Q: A tryptophan stands out on one strand of this target, a YHS domain-containing protein from Pseudomonadota. The target sequence is: MTLTRRRAIAIALASMTAGFPVLAEELISTDSSNLALSGYDPVAYFTQSKPVEGSPDINLEWQGANWQFASPEHRAMFADNPDKYAPRYGGFCAGGMSLGRKTVVDPEAWMIVDGKLFMGGSHGAIAYMEKDTDEKIAKADKNWETLGVTN

The starting binder is a nanobody: EVQLLESGGGEVQPGGSLRLSCAASGSILRFAFLSWYRQAPGKQREWVSTIGVDDVTNYAESVKGRFTISRDNAKNTLYLQMSSLRAEDTAVYYCARGLGGSSWLTQNASYWGQGTLVTVKP

Structure prediction before any mutation:
């Protein structure tokens, strides 16, 4: 059925885009309820130097994912500058990204390097990133150019 | 790697004040936090104070209200203002750097300065 596949590009693209998980799931690491960072406040790592759970009542949709915050002030800060506060690599593990993989993270396993937030799948993944940090970030950045935009 | 060098130690009378400096060879904005530790003769190194991103500070109970941690990002320098000094504050003071919320990140010897001695006279 060549017509239905190619001639329905506008409708099929809308359906494929709406039902295709590549934008939400591949761009931002989320759980099954589309919640980023297990509901932890991404701004709190910068303002409080620790993981802080957000509130379901203080949220924002960004990049197709639901983000939660510990305060309306943190939500406003994120809304004004999401590229500053959002974890690198959509919140996937930085150690995994340096090795070319998307892996889920532990909100308790984090680091900030040069004003950018990186998550790890474990404290061990963060320890891995501590050694040869600049080289591993460069590898992760390069791998993200492919993995962050691929279907 | 960014290197750290402490200075400002010396001898002081009880109740006196000193300001310690920790000069970094590169940008301190790279690090998630900067800390002071101290080691008295015959004792284990103990945590004193930490300043994190956005200048959130924390202190060991033994120094709260007497010590103030701060930093000057333009000068790449960490400070510890010490006041109301006591004999038990006598120690070699070390600055340290870390990238995240894990204690093992600050225990690597490559993340420490050489230390500066503070002596509070009896």
């Amino acid at each position: 059925m060549t017509l239905t596949r190619r001639r329905a590009i506008a409708i099929a693209l809308a359906s494929m885009t709406a039902g295709f998980p590549v934008l939400a799931e591949e761009l931002i690491s989320t759980d099954s309820s589309n919640l980023a960072l297990s509901g932890y406040d991404p701004v709190a790592y910068f303002t409080q130097s620790k993981p802080v759970e957000g509130s379901p009542d203080i949220n924002l949709e960004w990049q197709g994912a639901n983000w939660q915050f510990a305060s309306p002030e943190h939500r406003a800060m994120f809304a004004d500058n999401p590229d500053k506060y959002a974890p690198r690599y959509g919140g996937f593990c930085a150690g995994g990204m340096s090795l070319g993989r998307k892996t889920v993270v532990d909100p308790e396993a984090w680091m900030i390097v040069d004003g950018k937030l990186f998550m790890g799948g474990s404290h061990g993944a963060i320890a891995y990133m501590e050694k040869d940090t600049d080289e591993k970030i460069a590898k992760a950045d390069k791998n993200w150019e492919t993995l962050g935009v691929t279907n | 790697e960014v290197q750290l060098l402490e200075s400002g130690g010396g001898e002081v009378q009880p109740g006196g004040s000193l300001r310690l400096s920790c000069a970094a060879s590169g940008s301190i904005l790279r690090f998630a936090f900067l800390s002071w530790y101290r080691q008295a003769p015959g004792k284990q190194r103990e945590w004193v104070s930490t300043i994190g991103v956005d200048d959130v500070t924390n202190y060991a109970e033994s120094v709260k209200g007497r010590f103030t941690i701060s930093r000057d990002n333009a000068k790449n320098t960490l400070y510890l203002q010490m006041s109301s000094l006591r004999a038990e504050d006598t120690a070699v003071y070390y600055c340290a750097r870390g990238l995240g919320g894990s204690s093992w990140l600050t225990q690597n010897a490559s993340y420490w300065g050489q230390g500066t001695l503070v002596t509070v006279k009896p």

How should I read the comparisons?

A: The structures come from a model, and the effects on binding are predicted from them, not measured. Each candidate mutates the baseline, the best binder so far. Numbering is sequential along each chain, with no antibody scheme.

Q: Tell me if alanine 32 to isoleucine with valine 56 to isoleucine compromises binding.

A: Yes, predicted binding is compromised, so both are dropped. Neither version docks reliably, leaving the effect of these CDR1 and CDR2 mutations unexplained.

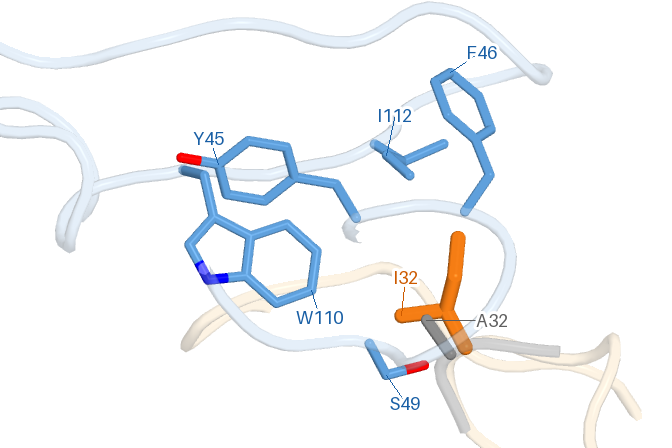
Alanine 32 to isoleucine, overlaid on the new pose near target Phe46, Trp110 and Ile112, with the old side chain gray, the new orange and the target blue. Throughout, dashed lines are the polar contacts of just the one model drawn; a bond that most other predictions lack is treated as absent in the text.

Q: Does leucine 29 to histidine bind better or worse?

A: Neither; the prediction is about the same, and the baseline stays. With either CDR1 residue, the binder's placement is uncertain.

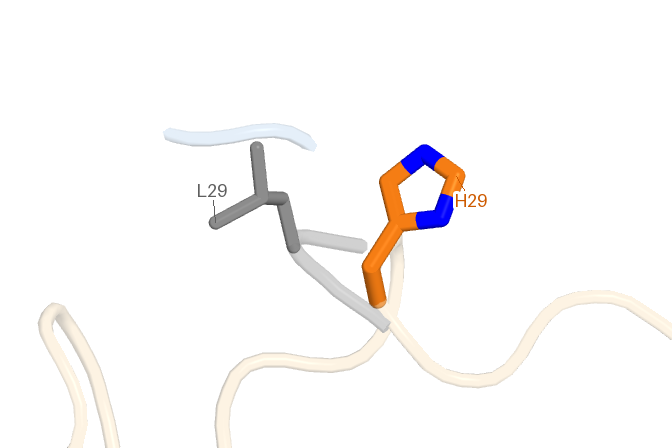
Leucine 29 to histidine, with no target residue close enough to draw.

Q: Should phenylalanine 31 to tyrosine and alanine 109 to proline go into affinity maturation?

A: They are optional; predicted binding seems unaffected. This CDR1 and CDR3 pair still yields no dependable pose and is left out.

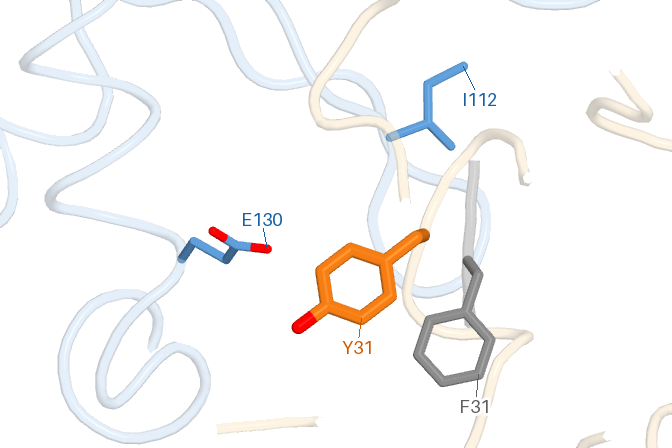
Phenylalanine 31 to tyrosine near target Ile112 and Glu130.

Q: How does aspartate 54 to glycine compare with the baseline?

A: It outperforms it in predicted affinity and becomes the baseline. A credible pose appears, with CDR2's Gly54 grazing target Phe46. Removing a charge or freeing the backbone may let the loop approach that aromatic ring.

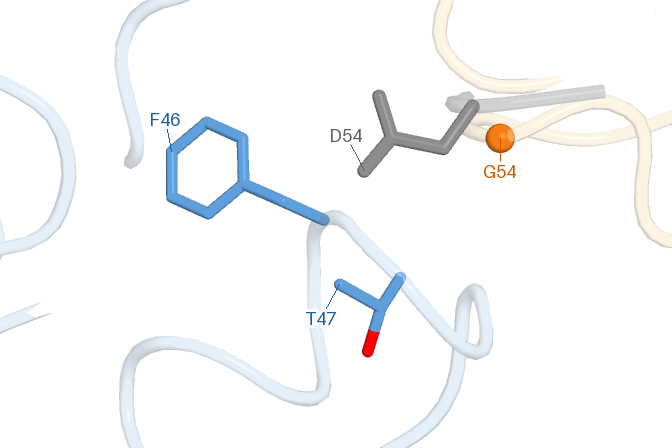
Aspartate 54 to glycine near target Phe46 and Thr47.

Q: Does serine 103 to arginine compromise binding?

A: Yes, modelled binding weakens, and serine stays. In CDR3, serine brushes target Glu130, whereas arginine brushes target Glu108 without forming a salt bridge. Such faint contacts hardly explain the loss.

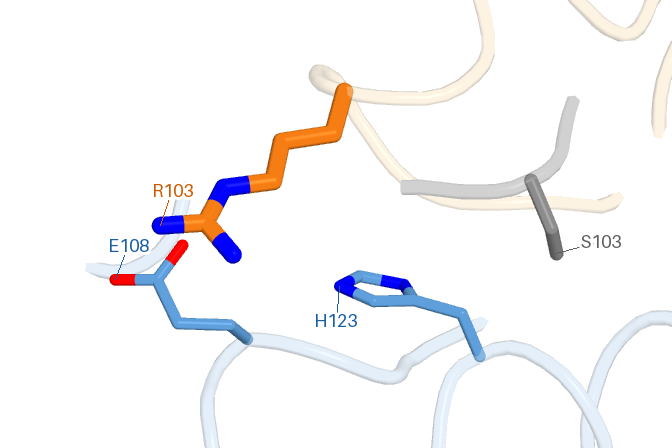
Serine 103 to arginine, overlaid on the new pose near target Glu108 and His123.

Q: I'm deciding whether to order arginine 30 to lysine with glycine 100 to lysine. Better or worse?

A: Far worse; predicted binding drops sharply and the pose becomes uncertain. In the baseline, CDR1's Arg30 lies against target Val113, shares a backbone hydrogen bond with Asp114 and forms salt bridges with Asp114 and Asp134. The backbone of CDR3's Gly100 bonds to target Glu130. Disturbing either position could be responsible.

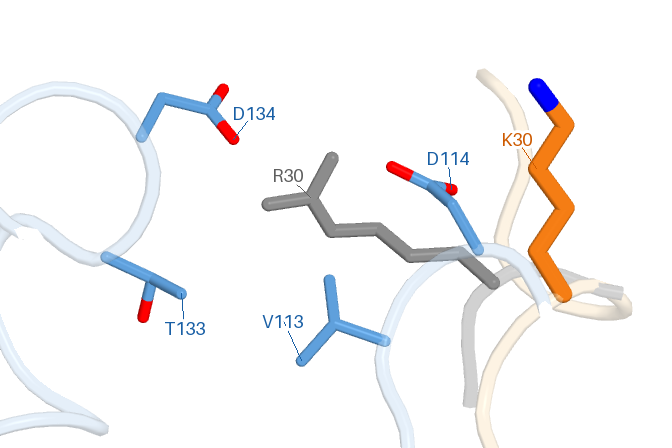
Arginine 30 to lysine, laid onto the earlier pose near target Asp114 and Asp134.

Q: Should glycine 101 to tryptophan and serine 102 to arginine go forward?

A: No; they seem to undermine predicted binding, and no reliable pose remains. Baseline Gly101 pairs backbone to backbone with target Trp110, while Ser102 skims target His123. Two bulky replacements may crowd this stretch of CDR3.

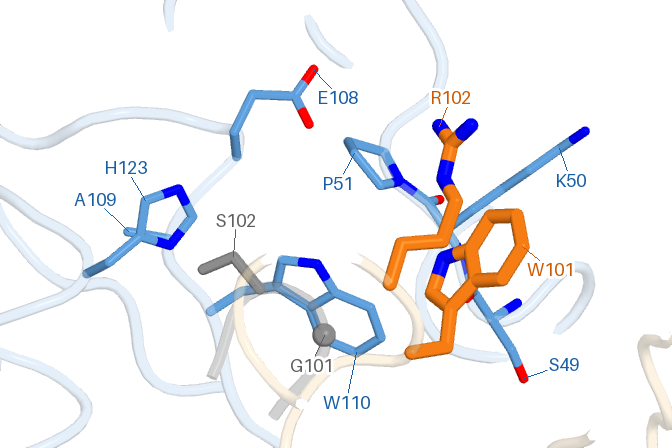
Glycine 101 to tryptophan and serine 102 to arginine near target Glu108, Trp110 and His123.

Q: How does a candidate combining valine 56 to tyrosine, leucine 99 to lysine, serine 102 to asparagine and glutamine 107 to valine compare?

A: It falls far short in predicted affinity, with no settled placement. Baseline Val56 rests on target Gln48, Ser102 makes little contact and Gln107 none that lasts. CDR3's Leu99 nestles against target Met111, Val113, Glu130 and Thr133, pairing its backbone with Ile112. Lysine may suit that partly greasy patch poorly, though no mutation is isolated.

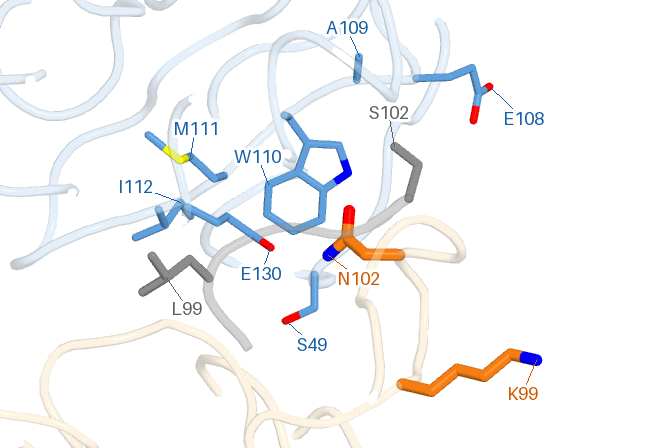
Leucine 99 to lysine and serine 102 to asparagine, laid onto the earlier pose near target Trp110, Met111 and Ile112.

Q: Tell me if arginine 30 to tyrosine with glycine 100 to isoleucine compromises binding.

A: Yes, severely, by prediction, and docking becomes unreliable. Tyrosine cannot keep Arg30's salt bridges, and branched isoleucine may crowd the backbone's approach to target Glu130. This pair alone cannot separate those possibilities.

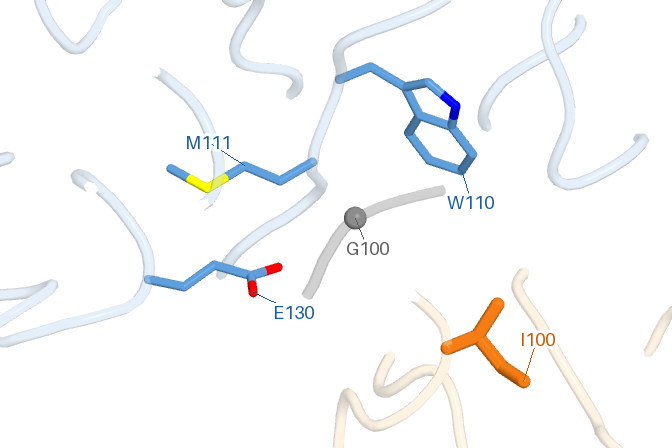
Glycine 100 to isoleucine, laid onto the earlier pose near target Trp110, Met111 and Glu130.

Q: Is it better or worse to combine leucine 29 to serine, arginine 30 to tyrosine, serine 103 to arginine and leucine 105 to arginine?

A: Better; predicted binding improves, and all four enter the baseline. Tyr30 keeps the contact with target Val113 and the backbone bond to Asp114, trading salt bridges for packing and a hydrogen bond with Asp134. Ser29 newly grazes target Asp114 and Gly115, while neither new arginine holds a contact. No single mutation earns the credit, but tyrosine's acceptance here casts suspicion on Ile100 in the previous candidate.

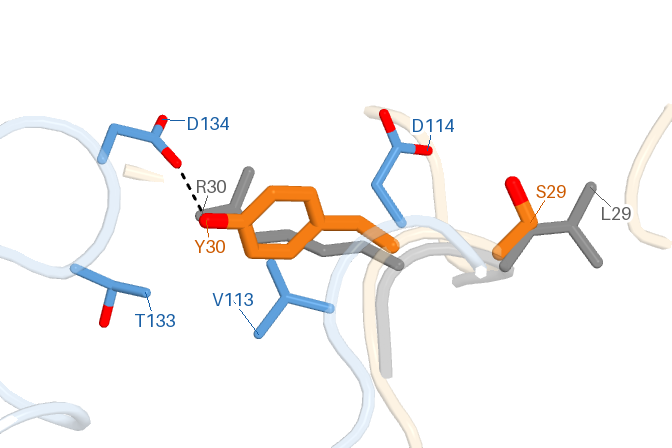
Arginine 30 to tyrosine and leucine 29 to serine near target Val113, Asp114 and Asp134.

Q: Should glycine 100 to alanine and arginine 105 to lysine go into maturation?

A: Yes; they seem to boost computed binding, and both are kept. Gly100 only skims target Trp110, Met111 and Glu130, whereas Ala100 settles against Glu130. Position 105 stays unengaged, so the added methyl is the likelier, though unproven, contributor.

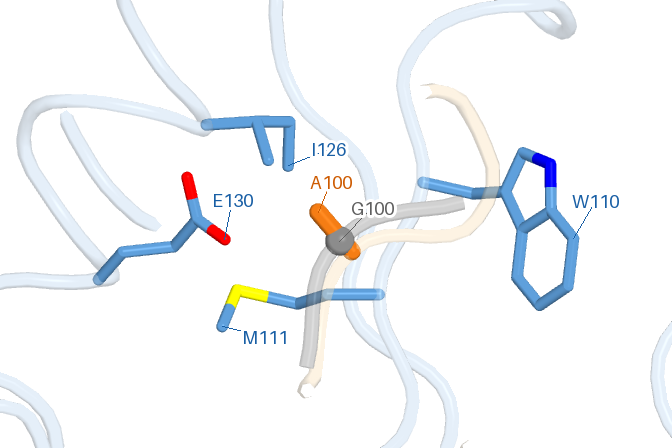
Glycine 100 to alanine near target Trp110, Met111 and Glu130.

Q: How does alanine 100 to proline with arginine 103 to proline compare?

A: It falls far short in predicted affinity and has no trustworthy pose. In the current baseline, Ala100 presses on target Glu130, and Arg103 now forms a salt bridge with it. The prolines remove that positive charge and may distort CDR3.

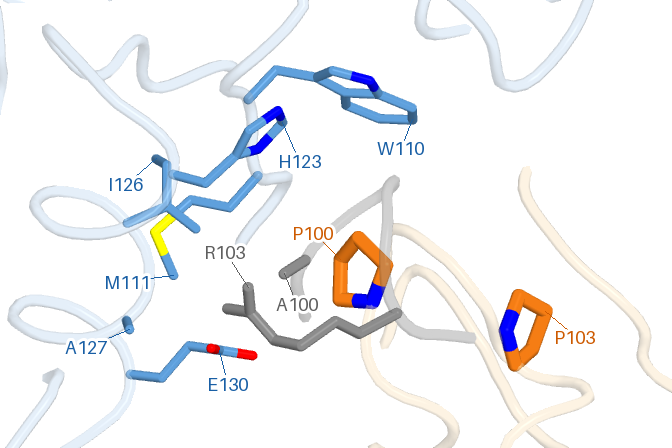
Alanine 100 to proline and arginine 103 to proline, laid onto the earlier pose near target Ile126 and Glu130.

Q: Does arginine 103 to glycine alone compromise binding?

A: Yes, predicted binding suffers. The salt bridge to target Glu130 disappears, as does a backbone hydrogen bond between binder Gly54 and target Phe46. Positive charge seems useful here once the loop positions it, which may be why arginine does not help in the earlier setting.

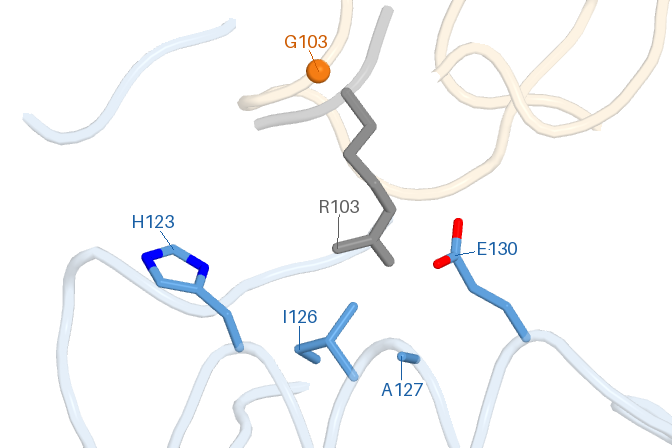
Arginine 103 to glycine near target His123 and Glu130.

Q: If I order glycine 52 to aspartate, should I expect better or worse binding?

A: Far worse; predicted binding drops steeply, with no convincing pose. CDR2's Gly52 lightly touches target Ser49, and there may be no room for a charged side chain.

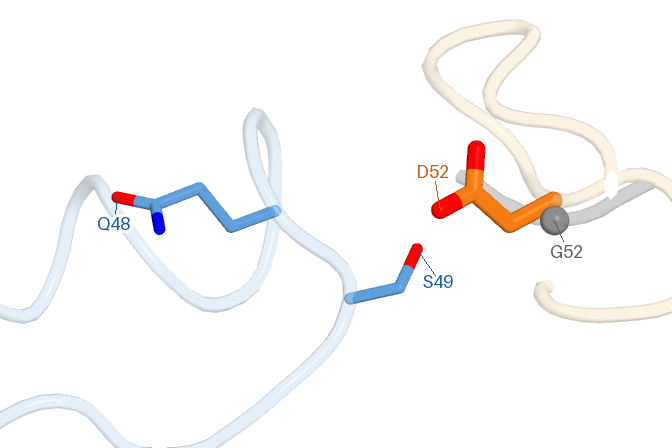
Glycine 52 to aspartate, laid onto the earlier pose near target Gln48 and Ser49.

Q: Should serine 29 to phenylalanine, alanine 32 to threonine, leucine 99 to tyrosine and arginine 103 to proline go forward together?

A: No; they seem to undermine modelled binding badly, leaving the placement unresolved. Baseline Ser29 touches the target only lightly, but Ala32 sits on target Ile112, Leu99 fills the patch around target Met111, and Arg103 pairs with target Glu130. Crowding and the lost charge could both contribute.

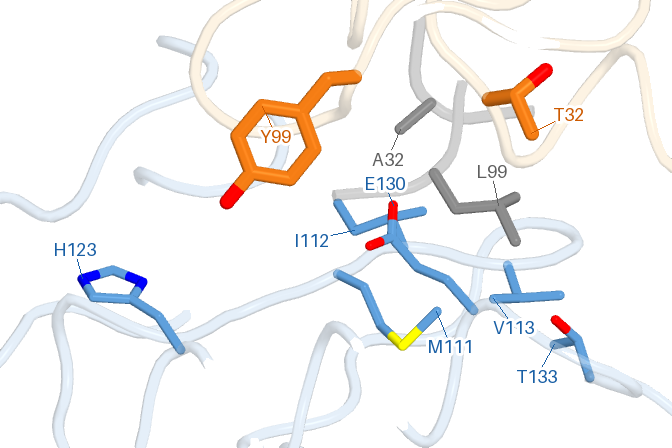
Leucine 99 to tyrosine and alanine 32 to threonine, laid onto the earlier pose near target Met111, Ile112 and Val113.

Q: How does serine 102 to histidine with arginine 103 to lysine compare?

A: It outperforms the baseline in predicted affinity and replaces it. Where serine just reaches target His123, His102 lies against both His123 and Ile126 on the target's helix. Lys103 preserves the salt bridge to target Glu130. The ring's broader contact plausibly helps, although the mutations arrive together.

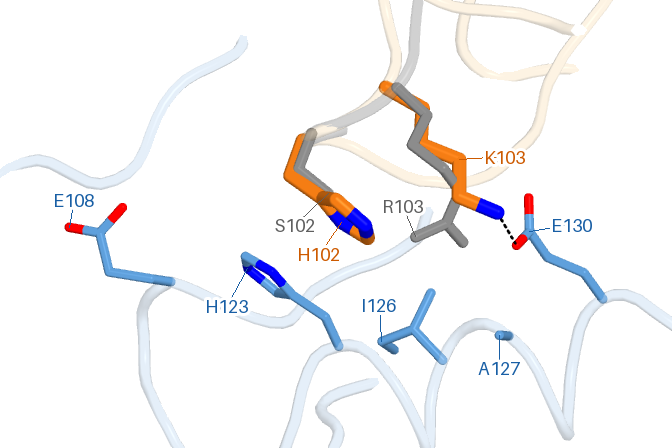
Serine 102 to histidine and arginine 103 to lysine near target His123, Ile126 and Glu130.

Q: Tell me if leucine 99 to glycine compromises binding.

A: Yes, predicted binding is heavily compromised, and the pose is no longer dependable. Glycine removes the side chain resting on target Met111, Val113 and Thr133, and may loosen the backbone pairing with Ile112. This lone mutation points to Leu99 as an anchor.

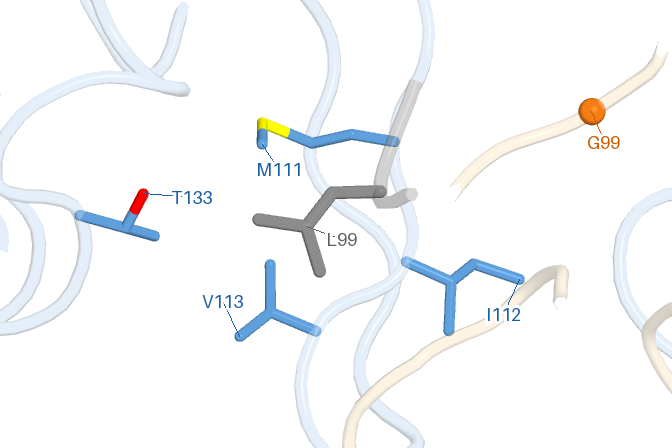
Leucine 99 to glycine, laid onto the earlier pose near target Met111, Ile112, Val113 and Thr133.

Q: Which design is best overall?

A: The candidate that introduces His102 and Lys103, also carrying Ser29, Tyr30, Gly54, Ala100 and Lys105. It is predicted to bind far better than the start, with moderate confidence in its interface. Its sequence is: EVQLLESGGGEVQPGGSLRLSCAASGSISYFAFLSWYRQAPGKQREWVSTIGVGDVTNYAESVKGRFTISRDNAKNTLYLQMSSLRAEDTAVYYCARGLAGHKWKTQNASYWGQGTLVTVKP

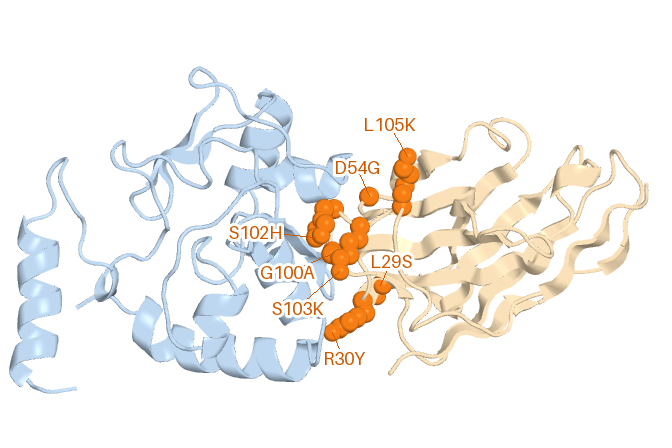
The final complex, with the target pale blue, the binder pale orange and side chains differing from the start as orange spheres.

Q: What does this target want from a binder?

A: The predictions favor backbone hydrogen bonds to target Trp110, Ile112 and Asp114, supplied by binder Gly101, Leu99 and Tyr30. Hydrophobic packing surrounds them: leucine at 99, small Ala32 on target Ile112 and aromatic Phe33 on target Trp110. Position 30 suits a side chain that both packs and bonds to target Asp134.

Along the target's helix, they favor histidine at 102, a small residue at 100 and a positive charge at 103 that reaches target Glu130. In CDR2, they favor glycines at 52 and 54, with Val53 and Val56 covering target Phe46, Gln48 and Ser49. They disfavor aspartate at 52 or 54, losing Leu99, and combinations that put bulky residues at 100 or 101 or prolines at 100 and 103.